# A nanobody against a bacterial XRE family antitoxin

A tyrosine sits at the middle of the binding site on this bacterial XRE family antitoxin, on a helix with small alanines beside it and acidic residues farther along. The binder was a 121-residue nanobody.

Target sequence: MTIELSHYDPADFLDSPETMAAYLNATIEDSEGDVGAIANALGAIARAKGMTGIAEEAGLGRQSLYKALSPEGNPTLETVYKVARVLGLRLSVEAA

Starting nanobody: EVQLVESGGGLVQPGGSLRLSCAASGSIGSFNLMAWYRQAPGKGRELVAGISSRGRTTYADSVKGRFTISRDNAKNTLYLQMNSLRPEDTAVYYCAFFRRERSTGDIPGYWGQGTLVTVSS

In silico complex, binder last:
């Protein structure tokens, strides 16, 4: 008998701010400051939570947000801040 | 494709300790986040502890100072050392491993089947 492989539903993974923060922070570390990689990770979270709703709540254009949060994106700091706040995340810095 | 198997759960008295293990069938070096979750009856799944590929750890406030997450890349195993256990720690504990998203908004990751921890007199 083969053991059943448990593939998670992305919505189940991203069901809390704590999980979103852990994933985003791990990705930021792994990306070494690559803005496109960071934007894409935030975009993956936003798409799983619903890009349209996030854009509306943040007061941003949906199509512009979709492009900004892509691997080729370079979102403004304001955009990153607004999206993080809608997701229940707080931006912070730590000493290296 | 990676299979995850949790072990180490059981019945323990309050104040006791358990060490959970999550054995992966392949290399764990490709995951950017490895984490333990738990789900108590009638409650949602919550993050207990996580460790990044670079070794940064995070803990739920309710377990800080009592639980320690660690990993052994040579054995492809994630661990959770649980000390000073309390009845409210009773839950099914799951390990989950996640890869960095690359291009499509999909977050590749895997869950284990869970191991039951019961803290009771």
């Amino acid at each position: 008998m083969t053991i059943e492989l448990s593939h998670y539903d992305p919505a189940d993974f991203l069901d809390s701010p704590e999980t979103m923060a852990a994933y985003l922070n791990a990705t930021i570390e792994d990306s070494e400051g690559d803005v496109g990689a960071i934007a894409n990770a935030l975009g993956a979270i936003a798409r799983a939570k619903g890009m349209t709703g996030i854009a509306e709540e943040a007061g941003l254009g949906r199509q512009s947000l979709y492009k900004a949060l892509s691997p080729e994106g370079n979102p403004t700091l304001e955009t990153v801040y607004k999206v993080a706040r809608v997701l229940g995340l707080r931006l912070s810095v730590e000493a290296a | 494709e990676v299979q995850l198997v949790e072990s180490g759960g059981g019945l323990v008295q309050p104040g006791g300790s358990l060490r959970l293990s999550c054995a992966a069938s392949g290399s764990i070096g490709s995951f950017n986040l490895m984490a333990w979750y738990r789900q108590a009856p009638g409650k949602g799944r919550e993050l207990v502890a996580g460790i990044s590929s670079r070794g940064r750890t995070t803990y739920a406030d309710s377990v800080k100072g009592r639980f320690t997450i660690s990993r052994d890349n040579a054995k492809n195993t994630l661990y959770l050392q649980m000390n000073s256990l309390r009845p409210e720690d009773t839950a099914v504990y799951y390990c989950a491993f996640f890869r960095r998203e690359r291009s499509t908004g999909d977050i590749p990751g895997y869950w284990g089947q869970g191991t039951l921890v019961t803290v009771s007199s």

Numbering is sequential along each chain rather than by an antibody scheme. Nothing was measured in a lab: all structures and outcomes were computed. Each round mutated the parent, meaning the best design up to that point.

At the start, the nanobody's Leu33, Phe98 and Ile107 surrounded that tyrosine, target Tyr23. In CDR2, Arg54 and Arg56 formed salt bridges with target glutamates, while framework Tyr37 and Leu47 met target Thr19 and Glu18.

## Round 1: L33I, R54I, T58R, Y110Q

With L33I, R54I, T58R and Y110Q applied, predicted binding weakened sharply. In the parent, Leu33 in CDR1 lay against target Ala22, Tyr23 and Ala26, and Arg54 paired with target Glu32, while Thr58 and Tyr110 only grazed the surface. The variant could not be placed reliably, and no single mutation can be blamed.

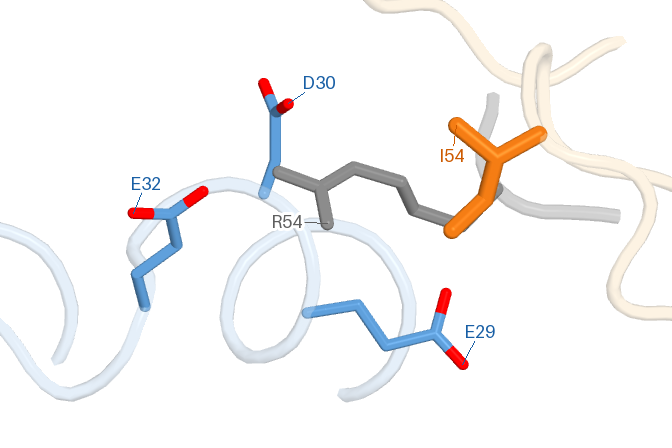
R54I overlaid on the parent's pose near target Glu29, Asp30 and Glu32, with the old side chain gray, the new one orange and target residues blue. Here and below, any dashes link polar atoms that lie close in one sampled model; some don't hold up in repeat predictions, and the text doesn't count them.

## Round 2: I107M

The complex bearing I107M was likely much looser than the parent's, and its pose was uncertain. Ile107 in CDR3 had nestled among target Tyr8, Leu14, Tyr23 and Ala44, its backbone hydrogen-bonded to Tyr8. Methionine is also hydrophobic, but longer and more flexible, so shape probably mattered here.

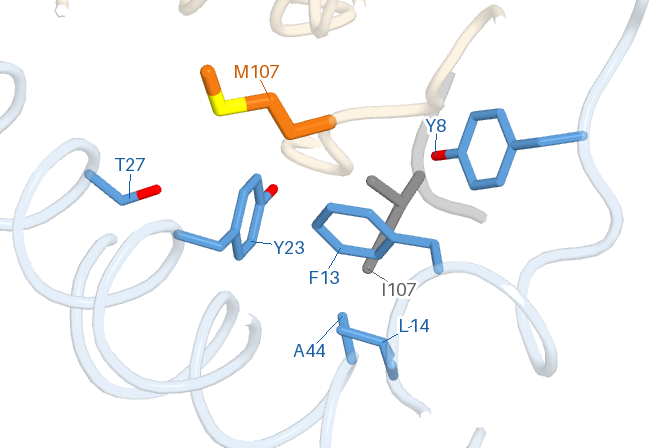
I107M overlaid on the parent's pose among target Tyr8, Phe13, Leu14, Tyr23 and Ala44.

## Round 3: R102S

R102S was computed to be about neutral and was not kept. Arg102 in CDR3 had only brushed target Pro71, and serine made no lasting contact, so there seemed little to lose.

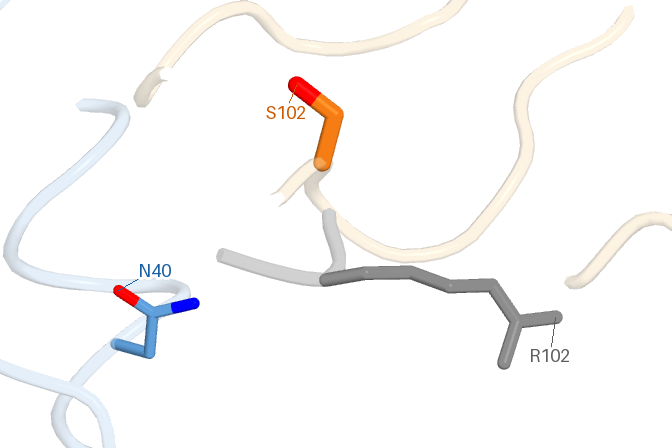
R102S, shown with target Asn40.

## Round 4: Y110H

When Y110H was introduced, modelled binding fell steeply, leaving no dependable pose. Tyr110 had merely skimmed target Ser6, His7 and Tyr8, which does not explain such a loss. It may have helped support CDR3.

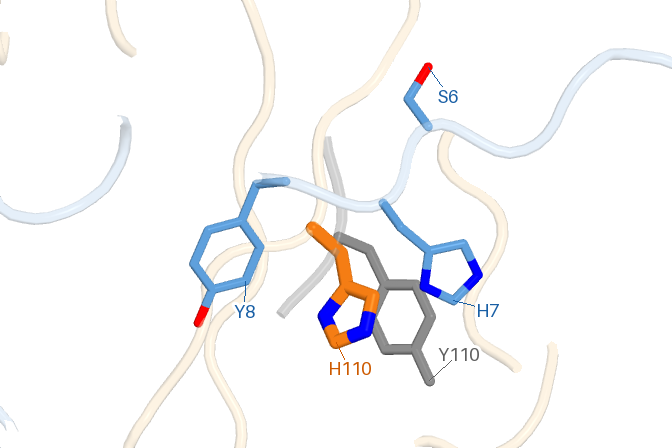
Y110H overlaid on the parent's pose beside target Ser6, His7 and Tyr8.

## Round 5: G105Y

The G105Y complex was predicted to be far looser, again without a trustworthy pose. Gly105 in CDR3 had lightly touched target Ala44 and Arg47. An aromatic ring may have been too bulky so close to that helix.

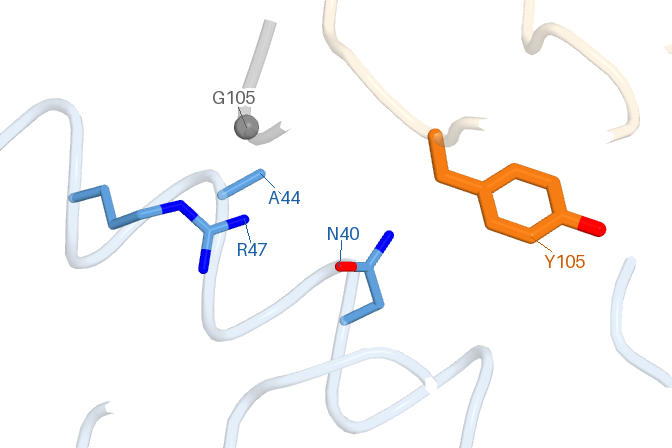
G105Y overlaid on the parent's pose near target Asn40, Ala44 and Arg47.

## Round 6: N32R

N32R was strongly favorable in the prediction and became the parent. Asn32 in CDR1 had rested on target Ala26 and hydrogen-bonded to Thr27. Arginine kept these interactions, lay along target Tyr23 and Thr27, and added a hydrogen bond to Tyr23 and a salt bridge with Asp30. Its long stem and charged tip seem well matched to a helix face that runs from aromatic to acidic. The nanobody's Glu101 also gained contact with target Tyr23, Asn40 and Ala41.

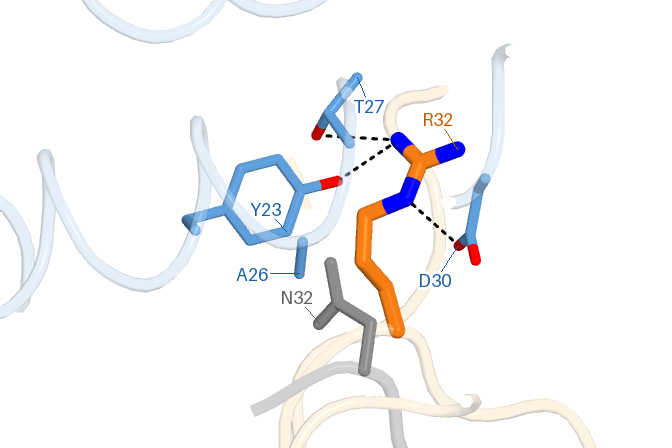
N32R beside target Tyr23, Ala26, Thr27 and Asp30.

## Round 7: S53R

With S53R added, predicted binding strengthened, and the mutation was carried forward. In the parent, Ser53 in CDR2 hydrogen-bonded to target Asp30. Arginine made this a salt bridge, plausibly a better match for the acidic patch.

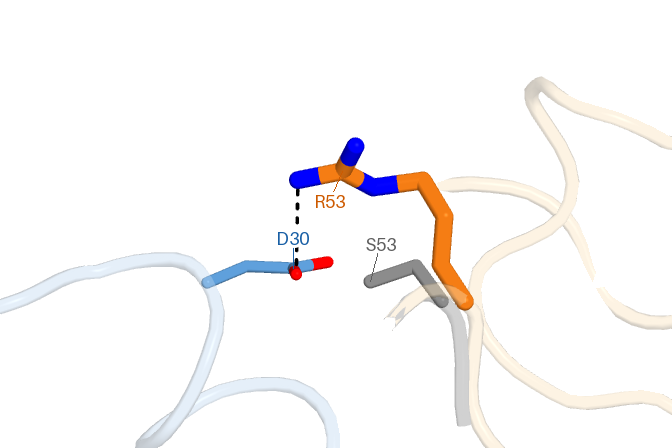
S53R beside target Asp30.

## Round 8: R100Q, D106E, P108V, G109A

The complex bearing R100Q, D106E, P108V and G109A, all in CDR3, was likely tighter, and this variant became the parent. Arg100 had by now only grazed target Tyr23. Gln100 hydrogen-bonded to that tyrosine through its backbone, and also to the side chain and backbone of target Asn40, as suits an amide that both donates and accepts. Ala109 settled against target Phe13, where glycine had only brushed Tyr8. Glu106 stayed peripheral, and Val108, like the proline, made no steady contact.

The pose also shifted. Gly105 gained a backbone hydrogen bond to target Arg47, while Arg56 lost its salt bridge with target Glu29, and Arg99 and Glu101 lost backbone bonds to target Tyr23. The gain belongs to the set as a whole.

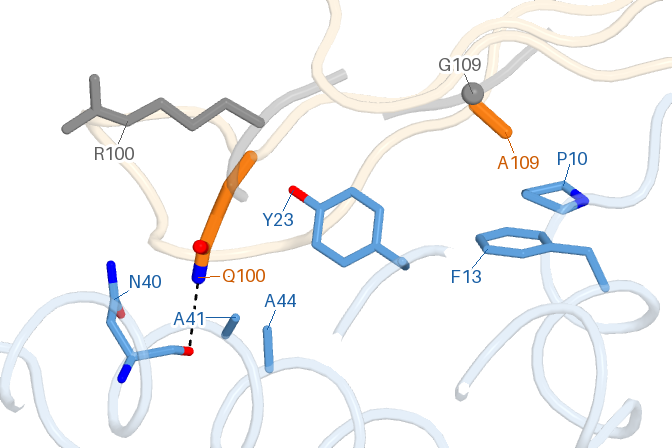
R100Q and G109A with target Phe13, Tyr23, Asn40 and Ala44.

## Round 9: R32K, R54K, G105N, A109G

R32K, R54K, G105N and A109G together were computed to be unfavorable. Both lysines lost the arginines' salt bridges with target Asp30, although Lys54 still paired with target Glu32. Lys32 also gave up the hydrogen bond to target Thr27, and Gly109 no longer reached target Phe13. Asn105 gained a hydrogen bond to target Asn40, apparently too little to compensate.

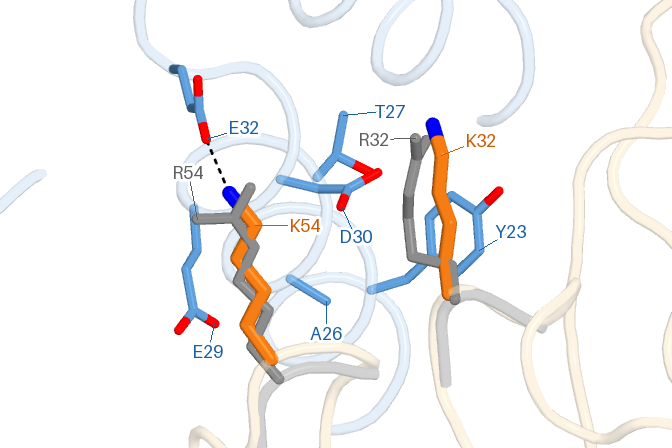
R32K and R54K with target Tyr23, Thr27, Glu29, Asp30 and Glu32.

## Round 10: R32I, L33K, S52N, F98Y

When R32I, L33K, S52N and F98Y were applied, predicted binding dropped sharply and no reliable pose emerged. The set removed Arg32's charge and altered Ser52, which had hydrogen-bonded to target Glu29. It also added polar groups where Leu33 and Phe98 had made nonpolar contact around target Tyr23. Any of these could have contributed.

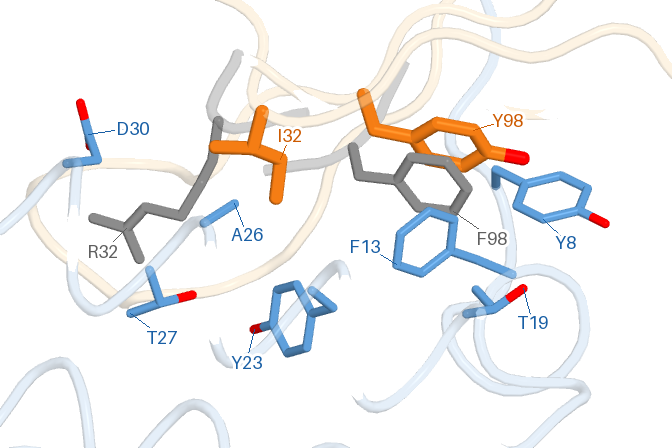
R32I and F98Y with target Phe13, Thr19, Tyr23, Thr27 and Asp30.

## Round 11: L33Y, R54T, R56K, G105D

The complex carrying L33Y, R54T, R56K and G105D was likely looser than the parent's. Tyr33 touched target Ala22 and Ala26 but lost leucine's contact with Tyr23. Thr54 hydrogen-bonded to target Glu29, forfeiting the salt bridges with Asp30 and Glu32. Asp105 gained a hydrogen bond to target Asn40 as Gln100 lost its bond to that side chain. Lys56 paired with target Glu29 and Glu94, which did not rescue the set.

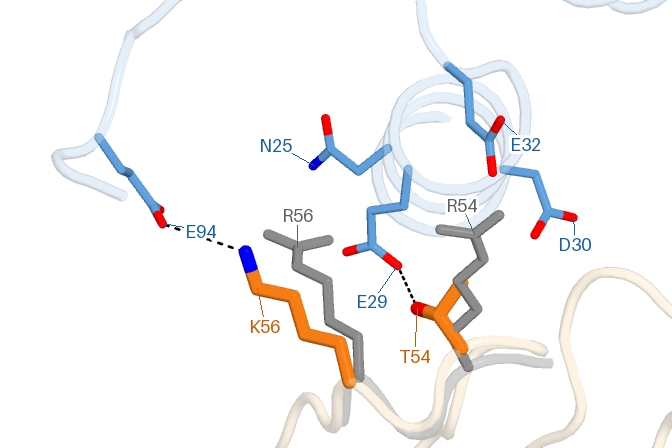
R54T and R56K with target Asn25, Glu29, Asp30, Glu32 and Glu94.

## Round 12: I107P

I107P was unfavorable in the prediction. Ile107 now sat among target Phe13, Tyr23, Ala44 and Ile45, and proline kept all but Ile45. Gln100 also lost its hydrogen bonds to target Tyr23 and Asn40, suggesting that the shorter, rigid residue had unsettled the loop.

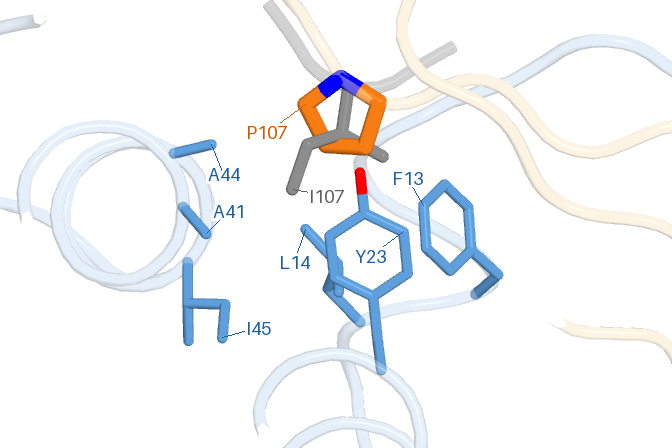
I107P among target Phe13, Tyr23, Ala44 and Ile45.

## Round 13: R32I, S52V, R56I, I107V

With R32I, S52V, R56I and I107V, modelled binding weakened greatly and the nanobody took a different pose. Ile32 and Val52 could not make the earlier polar bonds to target Thr27, Glu29 and Asp30. Ile56 moved from target Asn25 and Glu29 to Thr19 and Ala22, and Val107 left its pocket for target Tyr8 and Pro10. Nonpolar side chains probably suited the acidic patch poorly, though no mutation was isolated.

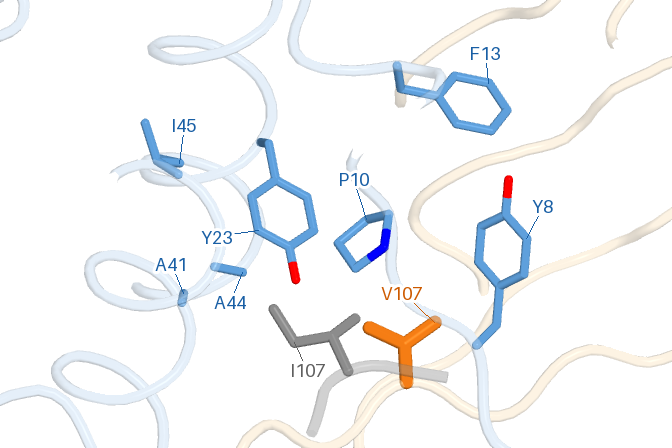
I107V with target Tyr8, Pro10, Phe13, Tyr23 and Ile45.

## Round 14: S52G

The S52G complex was likely no different in strength, so the parent stayed. Glycine lost serine's hydrogen bond to target Glu29 and most of its contact with Ala26. Arg56 gained a backbone bond to target Glu29, perhaps compensating, while Arg54 lost its salt bridge with target Asp30.

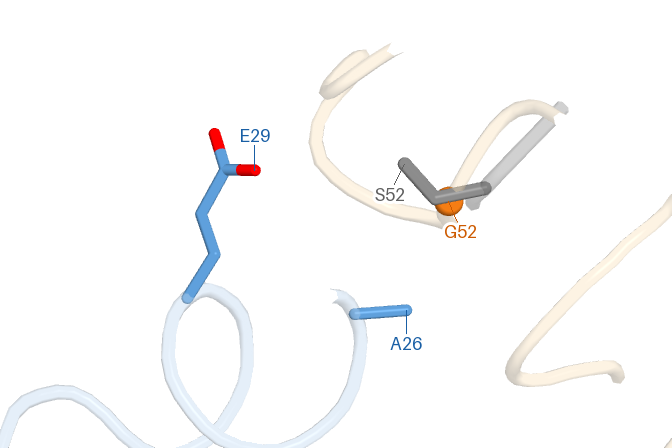
S52G beside target Ala26 and Glu29.

## Round 15: R56K

R56K alone had essentially no computed effect and was not kept. Lysine stayed against target Glu29, exchanging contact with Asn25 for a salt bridge with Glu94. Either basic residue seemed to serve at this edge.

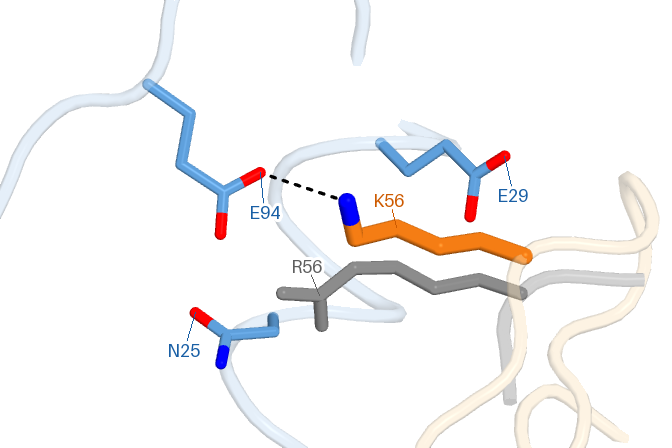
R56K with target Asn25, Glu29 and Glu94.

## Round 16: R32N

When R32N restored the starting residue, predicted binding weakened. Asparagine still touched and hydrogen-bonded to target Tyr23 but lost Ala26, Thr27 and Asp30. Arg54's salt bridge with target Asp30 went too. This supported the idea that position 32 needed both reach and charge.

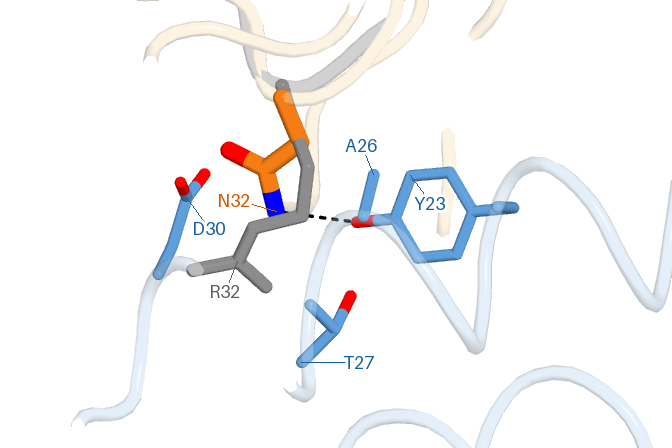
R32N beside target Tyr23, Ala26, Thr27 and Asp30.

## Round 17: R32G

The complex bearing R32G was likely far looser. In place of arginine's extensive contacts, glycine only grazed target Asp30. Tyr37 lost its hydrogen bond to target Thr19, Gln100 its backbone bond to target Tyr23, and Arg54 its salt bridge with target Asp30. Despite some new contacts elsewhere, removing the side chain appeared to disturb the wider interface.

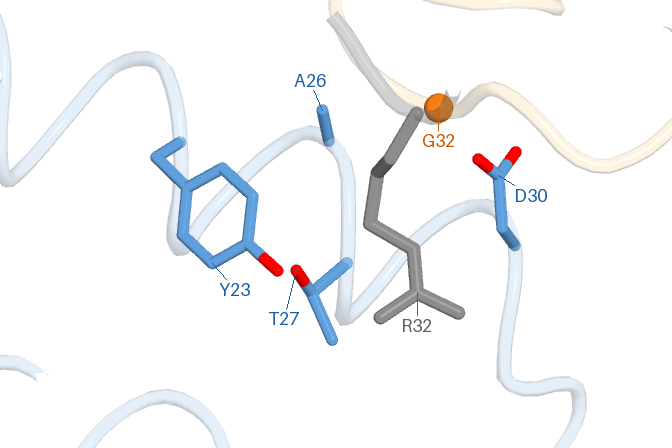
R32G beside target Tyr23, Ala26, Thr27 and Asp30.

## Round 18: I107Y

I107Y was strongly unfavorable in the prediction. Tyrosine kept target Phe13, Tyr23 and Ala44, reached Ala41 and hydrogen-bonded to Asn40, but lost Ile45. As with proline, Gln100's hydrogen bonds to target Tyr23 and Asn40 disappeared. The larger ring probably intruded on its neighbor's place.

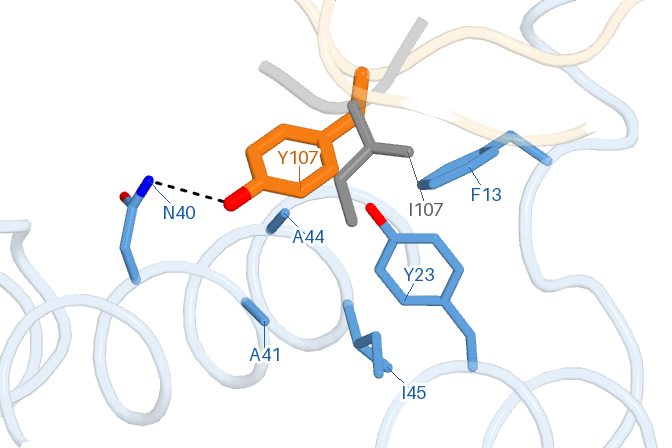
I107Y among target Phe13, Tyr23, Asn40, Ala41, Ala44 and Ile45.

## Round 19: R32N, R99D, Q100L, E101D

With R32N, R99D, Q100L and E101D applied, modelled binding fell steeply. Of arginine's contacts, Asn32 retained only the hydrogen bond to target Thr27. Leu100 lost glutamine's hydrogen bonds and merely brushed target Tyr23, Asn40 and Ala44, while Ile107 lost target Phe13. Positions 99 and 101 made little or no contact before or after. The loss exceeded that from R32N alone, implicating the CDR3 mutations as a group.

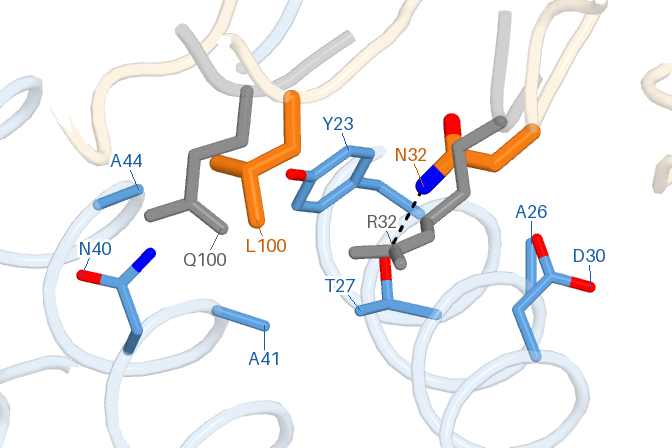
R32N and Q100L with target Tyr23, Thr27, Asp30, Asn40 and Ala44.

## The final design

The best design came from round 8 and carried N32R, S53R, R100Q, D106E, P108V and G109A. It was predicted to bind far better than the start, with a confidently modelled interface.

Final sequence: EVQLVESGGGLVQPGGSLRLSCAASGSIGSFRLMAWYRQAPGKGRELVAGISRRGRTTYADSVKGRFTISRDNAKNTLYLQMNSLRPEDTAVYYCAFFRQERSTGEIVAYWGQGTLVTVSS

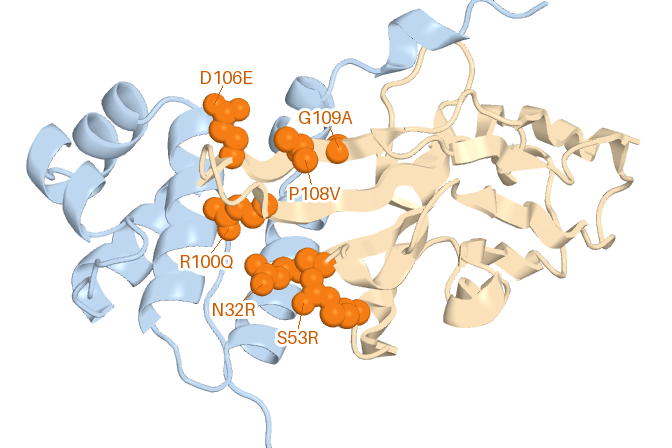
The final complex, with the target pale blue, the nanobody pale orange and side chains that differ from the start as orange spheres.

## What this target wants from a binder

The predictions favored a nonpolar center with basic residues along the acidic edge. Arginine at nanobody position 32 had the clearest support, spanning the target helix from Tyr23 to Asp30. Arg53 added a salt bridge with target Asp30, and Arg54 paired with target Glu32, though it was never mutated alone. Position 56 accepted arginine or lysine, and Ser52 and Arg102 were dispensable.

At the center, the models favored isoleucine at position 107, fitted among target Phe13, Tyr23, Ala44 and Ile45. Methionine, proline and tyrosine each did worse. Leu33, Phe98 and Ala109 completed the nonpolar surface, and Gln100 linked target Tyr23 and Asn40, but the evidence for these came only from combined mutations.

The predictions argued against shortening Arg32, reshaping Ile107 or crowding Gln100. In the starting design they also disfavored tyrosine at 105 and histidine at 110, so even a residue that hardly met the target was not necessarily free to change.